# Editing an antibody Fv against a DUF982 domain-containing protein

Target, a DUF982 domain-containing protein from an Alphaproteobacteria bacterium: MAIRVLLHGDVWFAPEDIAVLTAAFELALHKLELADRQDPLVVALAKFIIELAKAGERDPDKLCEGALKILRKSQLKL

Starting Fv (chains numbered sequentially; H: heavy, L: light, target residues unprefixed): VH: QVQLQQSGAELMKPGASVKISCKATGYISIYVWIAWVKQRPGHGLEWIGEINLRIGKINYNEKFKGKATFTADTSSNTAYMQLSSLTSEDSAVYYCARIEPGHPELDYWGQGTTLTVSS VL: DIQMTQTTSSLSASLGDRVTISCRASQDIDGFLNWYQQKPDGTVKLLIYYAFLLQSGVPSRFSGSGSGTDYSLTISNLEQEDIATYFCQQSDDLPSTFGGGTKLEIK

Structure prediction before any mutation:
């Protein structure tokens, strides 16, 4: 699933920014080691990466780390 | 969009019990929780606890164990909070709010339910 | 339990002003700090989550900052509709806890 599938609506990203978001998403997926790619939490991960980028973050490692941090807190409620 | 609709205001006598409902409409996942929050004038906001709508898992604030009991009806996406052995300290506005994993916590709130317990 | 403190209980400002509302946690909450607006009619809306992320539909004149134990909400270019009480909330550990609120009035 490409992160750009979730990029519609009110924010535009330049192509180089989309590449950063894609790299951050792939790093985060690798670190999570998810067995089920249909897991709704994979969609949540992508959404948090997008929101961090809307807030101005453009470092793929920081995007990945921030999104994983927020997602792991959310996982405690599963 | 997502809406949380709460049941109407309640006027109760001390010692009674009351059940407040919170119906979620719009998009919710199988992972959604409903949180309950108490607001008394001069006491701010207190988190009472939360319930998972699908499996019924509950986290209570220890302060409210024995006072509040959560249930849920999965078929109607409705959470319930029962308050028992009512006293004047239970007079408050009670809110429900959504916890949807993958979204910000408490991103949507109900309109509030006013409970008045008159001695 | 984590105590959340908003030392300013009420604040008056003029239209167009920039105001900052502070919130302090009794321990490091690792950025898991949210801000809510409660209008006089009781309506509650999420403004900011994870200390600085803007909720969808919230005007960009609202911003959040801070880390560790110290957090703030900034409202720039105050408008009449910003008359409300503002609450911080930590979502790092259970039980979740709220600050006491800061009531904002427009002169």
């Amino acid at each position: 699933m490409a992160i750009r599938v979730l990029l519609h609506g009110d924010v535009w990203f330049a192509p180089e920014d989309i590449a950063v978001l894609t790299a951050a998403f792939e790093l985060a997926l690798h670190k999570l080691e998810l067995a089920d790619r249909q897991d709704p939490l994979v969609v949540a991960l992508a959404k948090f990466i997008i929101e961090l980028a809307k807030a101005g973050e453009r470092d793929p490692d920081k995007l990945c780390e921030g999104a994983l941090k927020i997602l792991r807190k959310s996982q405690l409620k599963l | 969009q997502v809406q949380l609709q709460q049941s109407g205001a309640e006027l109760m006598k001390p010692g009674a019990s009351v059940k407040i409902s919170c119906k979620a409409t719009g998009y919710i996942s199988i992972y959604v929780w409903i949180a309950w929050v108490k607001q008394r004038p001069g006491h701010g906001l207190e988190w009472i606890g939360e319930i998972n709508l699908r499996i019924g898992k509950i986290n209570y604030n220890e302060k409210f164990k024995g006072k509040a009991t959560f249930t849920a009806d999965t078929s109607s996406n409705t959470a319930y909070m029962q308050l028992s052995s009512l006293t004047s300290e239970d007079s408050a506005v009670y809110y429900c709010a959504r916890i949807e994993p993958g979204h910000p916590e408490l991103d949507y709130w109900g309109q509030g339910t006013t409970l008045t317990v008159s001695s | 339990d984590i105590q959340m403190t908003q030392t300013t209980s009420s604040l008056s400002a003029s239209l167009g002003d920039r105001v900052t509302i502070s919130c302090r946690a009794s321990q490091d909450i690792d950025g898991f700090l949210n801000w809510y607006q409660q209008k006089p009619d009781g309506t509650v809306k999420l403004l900011i989550y994870y200390a600085f992320l803007l909720q969808s539909g919230v005007p960009s004149r609202f911003s959040g900052s801070g880390s560790g134990t110290d957090y703030s909400l900034t409202i720039s270019n105050l408008e009449q509709e910003d008359i409300a009480t503002y609450f911080c909330q930590q979502s790092d550990d259970l039980p979740s806890t709220f600050g006491g609120g800061t009531k904002l009035e427009i002169k």

All structures and binding effects here are computed rather than measured, and may be mistaken.

## Mutant 1: H:Y31E and L:F32L

Predicted binding after H:Y31E and L:F32L is far worse than that of the starting design. H:Y31 originally rests against P40 and L78, and L:F32 against K69 and K73. The mutant has no reliable pose, so the loss of either aromatic ring may be responsible.

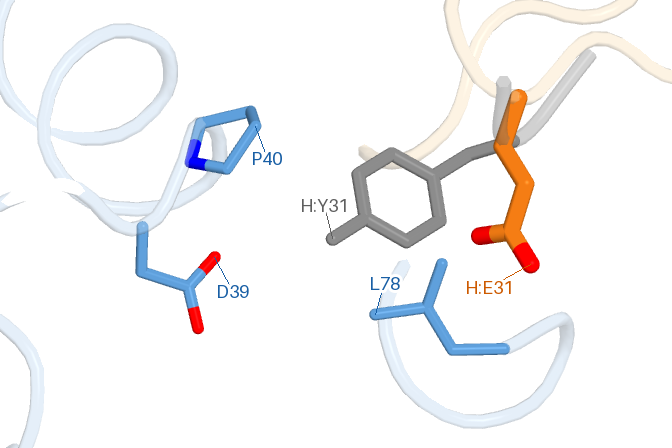
H:Y31E on the earlier pose near D39, P40 and L78, with the old side chain gray, the new one orange and target residues blue. Only one of the repeated predictions is pictured each time, with dashes for its possible hydrogen bonds; the discussion ignores those that don't recur across predictions.

## Mutant 2: H:I99Y and L:F52W

Here H:I99Y and L:F52W sharply lower predicted binding. Beforehand, H:I99 only grazes K77, while L:F52 lies against L52 and A55. Both replacements are bulkier and may crowd the interface, but the modelled complex is too uncertain to tell.

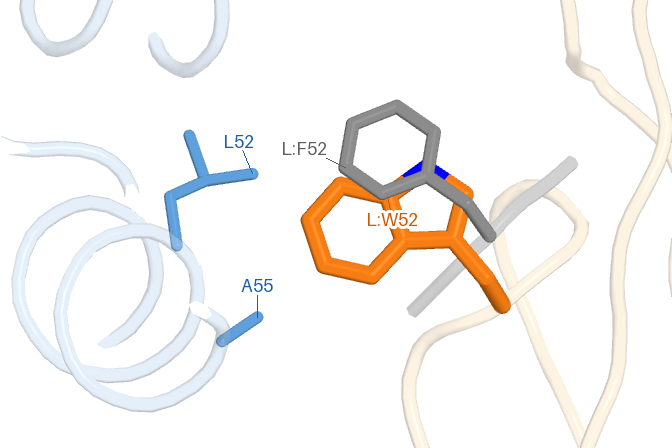
L:F52W beside target L52 and A55.

## Mutant 3: L:L53V and L:S91N

Following L:L53V and L:S91N, the complex shows impaired predicted binding. In the starting design, L:L53 of CDR-L2 contacts E51 and L52, and L:S91 brushes K73. The shorter valine might lose reach, though no dependable pose confirms this.

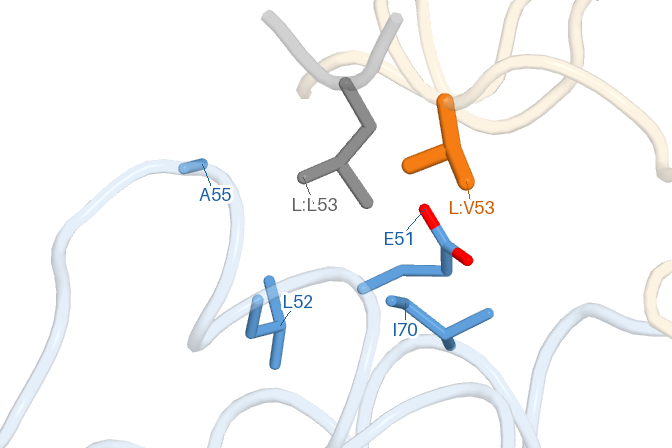
L:L53V with target E51, L52, A55 and I70.

## Mutant 4: L:G31E

If we introduce L:G31E, we see tighter predicted binding. The CDR-L1 glycine has no stable target contact, whereas glutamate forms a salt bridge with K69. That lysine already pairs with L:D30 and appears to welcome more negative charge. This mutant becomes the working design.

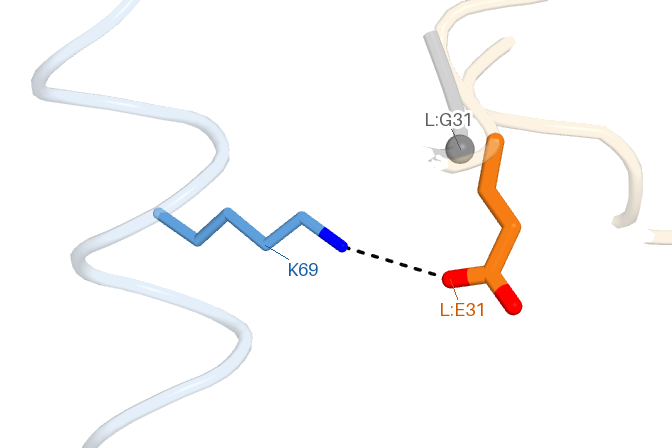
L:G31E beside target K69.

## Mutant 5: H:D107G and L:F52Y

H:D107G with L:F52Y: a better predicted binder. Tyrosine keeps an aromatic ring against L52 and A55, and H:107 in CDR-H3 makes no lasting contact in either form. The contacts do not explain the gain. Both edits enter the working design.

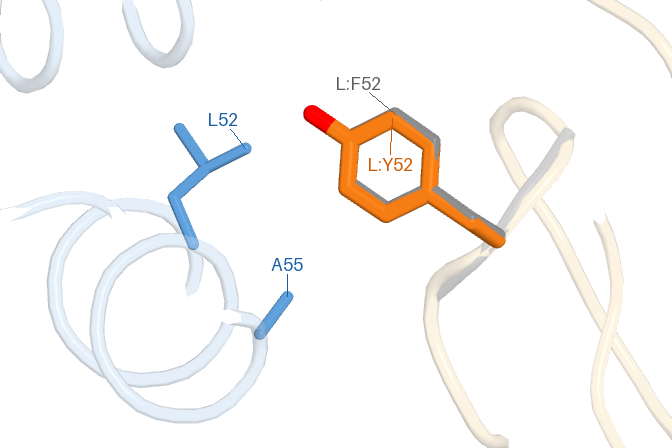
L:F52Y beside target L52 and A55.

## Mutant 6: L:F32W and L:S91T

Modelled binding after L:F32W and L:S91T is far worse than that of the working design. Tryptophan retains phenylalanine's contacts with K69, I70 and K73, and L:T91 gains a backbone hydrogen bond to K73. However, the L:E31 salt bridge with K69 disappears, and L:Y50 leaves L52. The larger side chains may displace their neighbours.

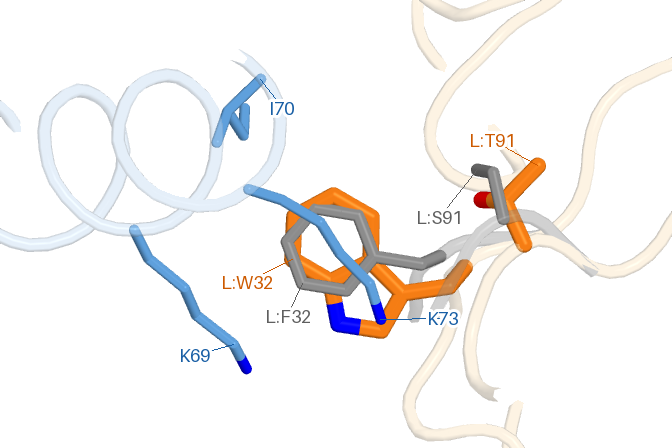
L:F32W and L:S91T with target K69, I70 and K73.

## Mutant 7: H:Y31N and H:P101L

Here H:Y31N and H:P101L greatly lower computed binding. In the working design, H:Y31 hydrogen-bonds to D39 and lies across D39, P40 and L41, with H:P101 also on P40. The mutant shifts pose: asparagine meets Q75, and leucine meets F48, S74 and Q75. H:I30 picks up P40, but H:K57 loses its hydrogen bond to the K77 backbone. The new contacts seem a poor substitute.

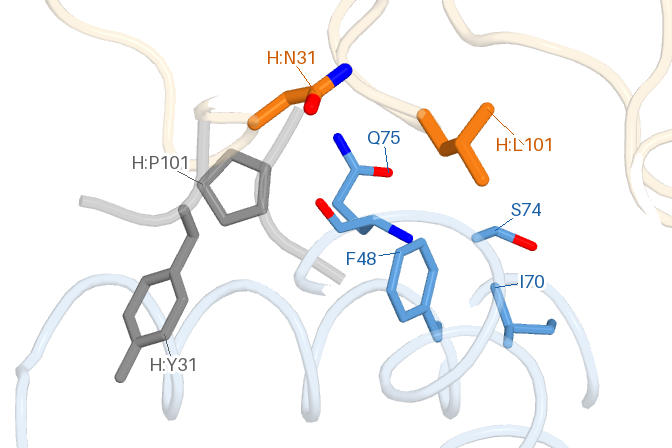
H:Y31N and H:P101L near F48, I70, S74 and Q75, with the old binder overlaid on the new pose.

## Mutant 8: H:I99S and H:H103F

Following H:I99S and H:H103F in CDR-H3, the complex shows weaker modelled binding. Serine gives up isoleucine's slight touch on K77. H:H103 sits against F48, but phenylalanine only skims K47 and Q75, suggesting that a more hydrophobic ring does not ensure better packing.

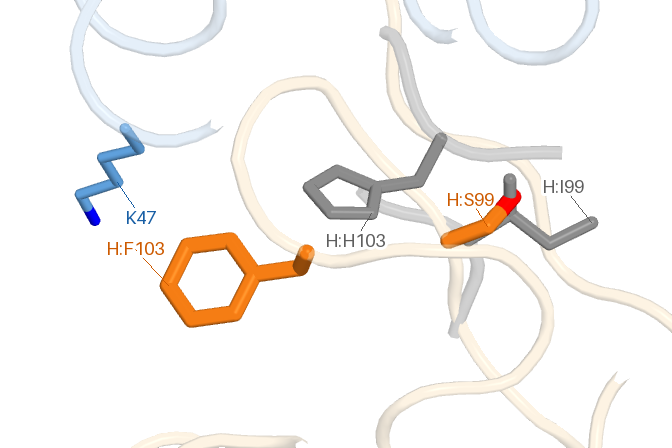
H:H103F and H:I99S near K47, with the old binder overlaid on the new pose.

## Mutant 9: H:I30R, H:E105A and L:Q55D

If we introduce H:I30R, H:E105A and L:Q55D, we expect tighter binding. Arginine just reaches the acidic D39, where isoleucine has no stable contact. The other positions have no steady partner before or after, as H:E105 has already lost its initial salt bridge with K77. Elsewhere, H:P104 gains I70 and L:Y50 loses L52, so the benefit may be indirect. All three edits join the working design.

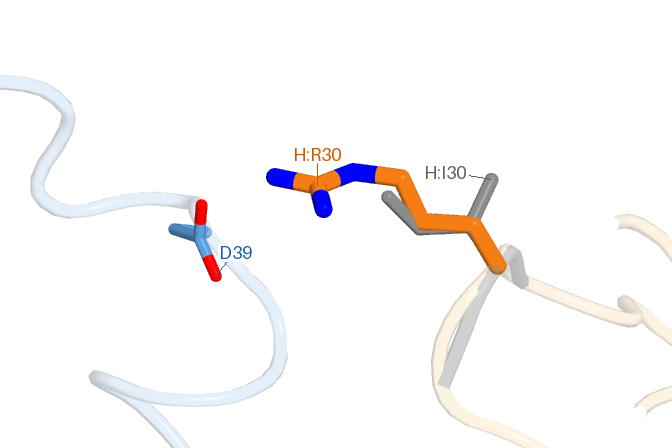
H:I30R beside target D39.

## Mutant 10: H:Y31V, L:E31R and L:Y52I

H:Y31V, L:E31R and L:Y52I: a much worse predicted binder. Valine loses tyrosine's hold on D39, P40 and L41. Arginine removes the salt bridge and may repel K69. Isoleucine leaves L52 and scarcely reaches A55. H:E50, H:P101 and L:D30 also lose contacts, and no single edit can be blamed.

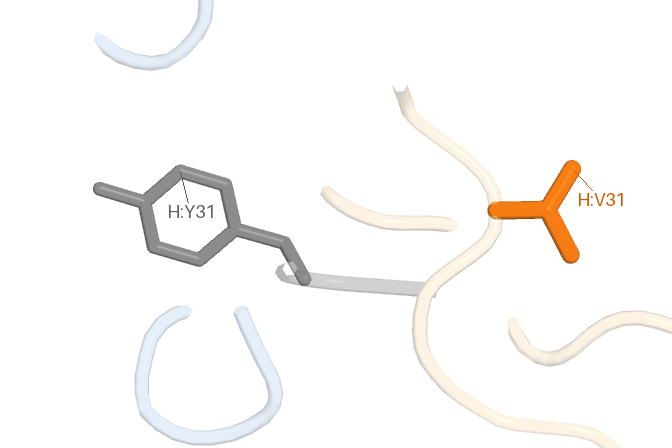
H:Y31V, with the old binder overlaid on the new pose and no target residue close enough to draw.

## Mutant 11: H:S29Y and L:S91V

Computed binding after H:S29Y and L:S91V is worse than that of the working design. Tyrosine turns a glancing contact with P40 into packing, while valine, like serine, hardly meets K73. H:H103 gains a backbone hydrogen bond to S74, but H:Y31 no longer packs against D39, perhaps nudged by the new ring.

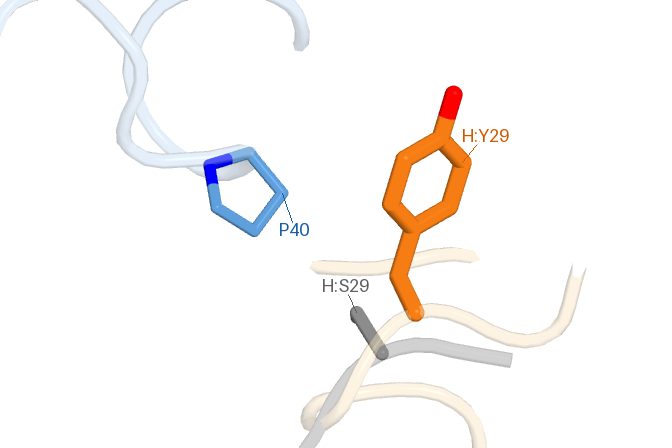
H:S29Y beside target P40.

## Mutant 12: H:R30S, H:G102W and L:L53N

Here H:R30S, H:G102W and L:L53N steeply lower predicted binding. Beforehand, H:R30 grazes D39, the H:G102 backbone hydrogen-bonds to S74, and L:L53 covers E51 and L52. No trustworthy pose emerges. Bulk in place of glycine and a polar amide in place of leucine are both plausible causes.

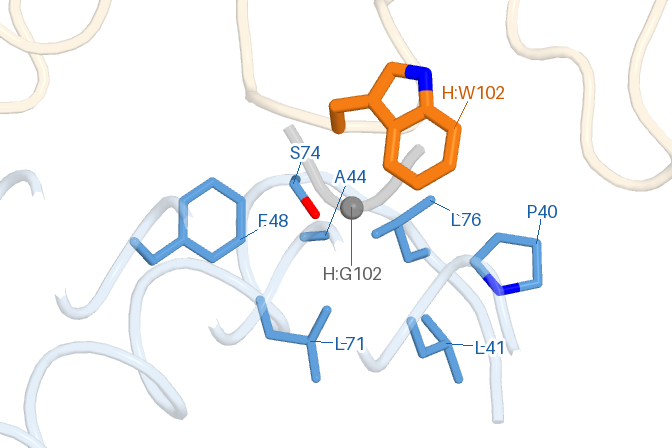
H:G102W among target P40, L41, A44, F48, L71, S74 and L76.

## Mutant 13: L:F32Q and L:Y49W

Following L:F32Q and L:Y49W, the complex shows severely impaired predicted binding. Glutamine trades packing against K69, I70 and K73 for a hydrogen bond to the K69 backbone. At framework position L:49, tryptophan keeps F48 and adds E51 and I70. Meanwhile, H:W33 and H:E50 leave K77 for Q75 and R72 respectively, an exchange that probably costs more than it returns.

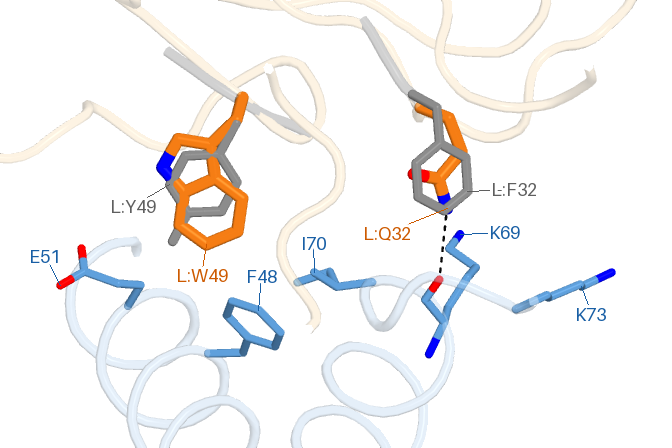
L:F32Q and L:Y49W with target F48, E51, K69, I70 and K73.

## Mutant 14: H:G102I, L:E31W and L:L53M

If we introduce H:G102I, L:E31W and L:L53M, we expect far looser binding. The original residues respectively hydrogen-bond to S74, pair with K69, and contact E51 and L52. Tryptophan cannot form a salt bridge, but the mutant cannot be placed reliably enough to read its contacts.

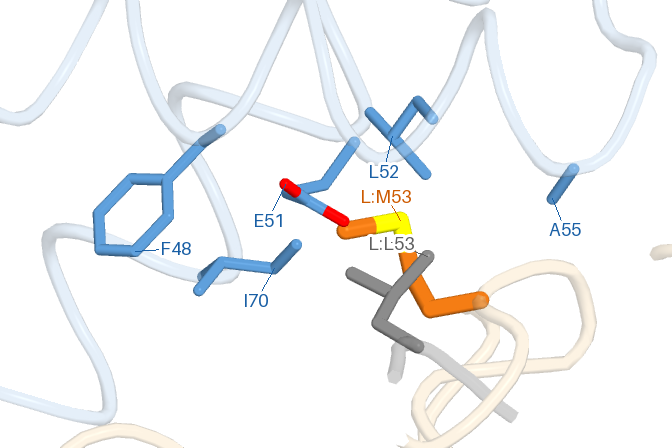
L:L53M with target F48, E51, L52, A55 and I70.

## Mutant 15: H:G102I

H:G102I alone: a far worse predicted binder. Isoleucine gains hydrophobic contact with A44 and F48, but the backbone hydrogen bond to S74 goes, and H:Y31 loses D39 and P40. New packing by H:P104 and L:D30 does not compensate. Glycine's small size or flexibility probably lets CDR-H3 sit close to the target.

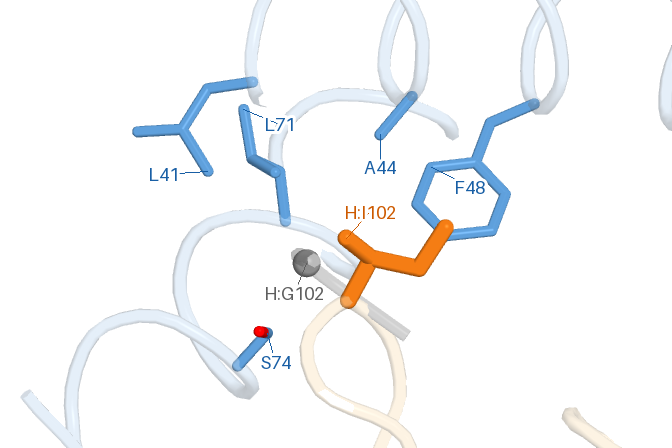
H:G102I among target L41, A44, F48, L71 and S74.

## Mutant 16: H:P104K and L:D30R

Predicted binding after H:P104K and L:D30R falls far below that of the working design. H:P104 normally rests on I70, and L:D30 holds K69 through a salt bridge and a backbone hydrogen bond. The new pose is uncertain, but added positive charge likely suits this lysine-rich helix poorly.

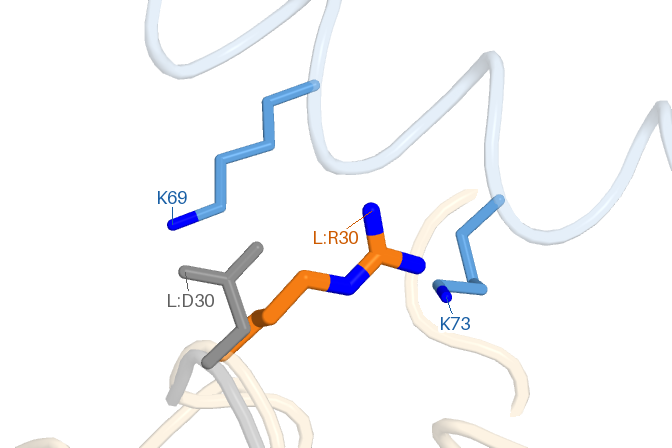
L:D30R on the earlier pose near K69 and K73.

## Mutant 17: L:D92N

Here L:D92N keeps predicted binding about steady. This CDR-L3 position retains its backbone hydrogen bond to K73, and a side-chain hydrogen bond replaces the salt bridge. A neutral polar partner appears sufficient. The working design keeps aspartate.

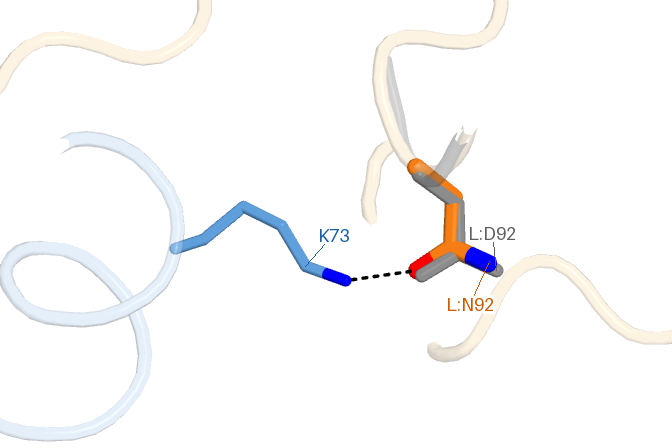
L:D92N beside target K73.

## The final design and what the target wants

The best design is mutant 9, carrying H:I30R, H:E105A, H:D107G, L:G31E, L:F52Y and L:Q55D. It is predicted to bind far better than the start, with a confidently modelled interface.

Final sequence: VH: QVQLQQSGAELMKPGASVKISCKATGYISRYVWIAWVKQRPGHGLEWIGEINLRIGKINYNEKFKGKATFTADTSSNTAYMQLSSLTSEDSAVYYCARIEPGHPALGYWGQGTTLTVSS VL: DIQMTQTTSSLSASLGDRVTISCRASQDIDEFLNWYQQKPDGTVKLLIYYAYLLDSGVPSRFSGSGSGTDYSLTISNLEQEDIATYFCQQSDDLPSTFGGGTKLEIK

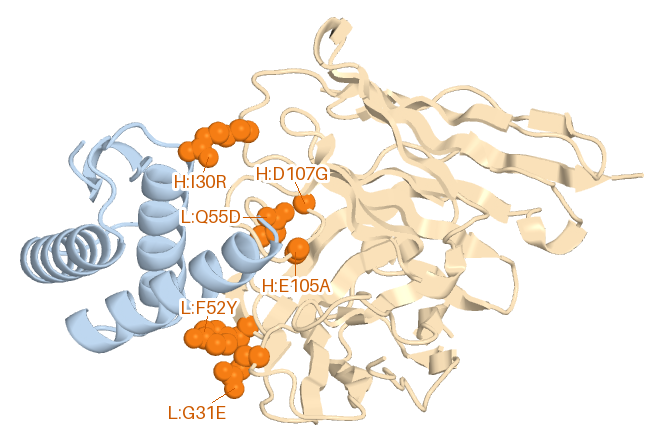
The final complex, with the target pale blue, the binder pale orange and side chains that differ from the start as orange spheres.

The predictions favor acidic partners for the target's lysines: L:D30 and L:E31 at K69, and H:E50 at K77. Only L:G31E is shown to help on its own. At K73, L:92 accepts aspartate or asparagine.

They also favor keeping aromatic packing: H:Y31 over D39 to L41, H:W33 on K77 and L78, L:Y49 on F48, and L:F32 and L:Y50 along K69 and I70. L:Y52 and the aliphatic L:L53 cover the patch around target L52. In CDR-H3, glycine is favored at H:102, with H:P101, H:H103 and H:P104 meeting P40, F48 and I70.

The predictions argue against bulk at H:102 and, less certainly because those edits come in combinations, against positive charge near K69, non-aromatic residues at H:31, and replacing L:F32 or L:S91. New contacts are a poor guide when they displace established ones.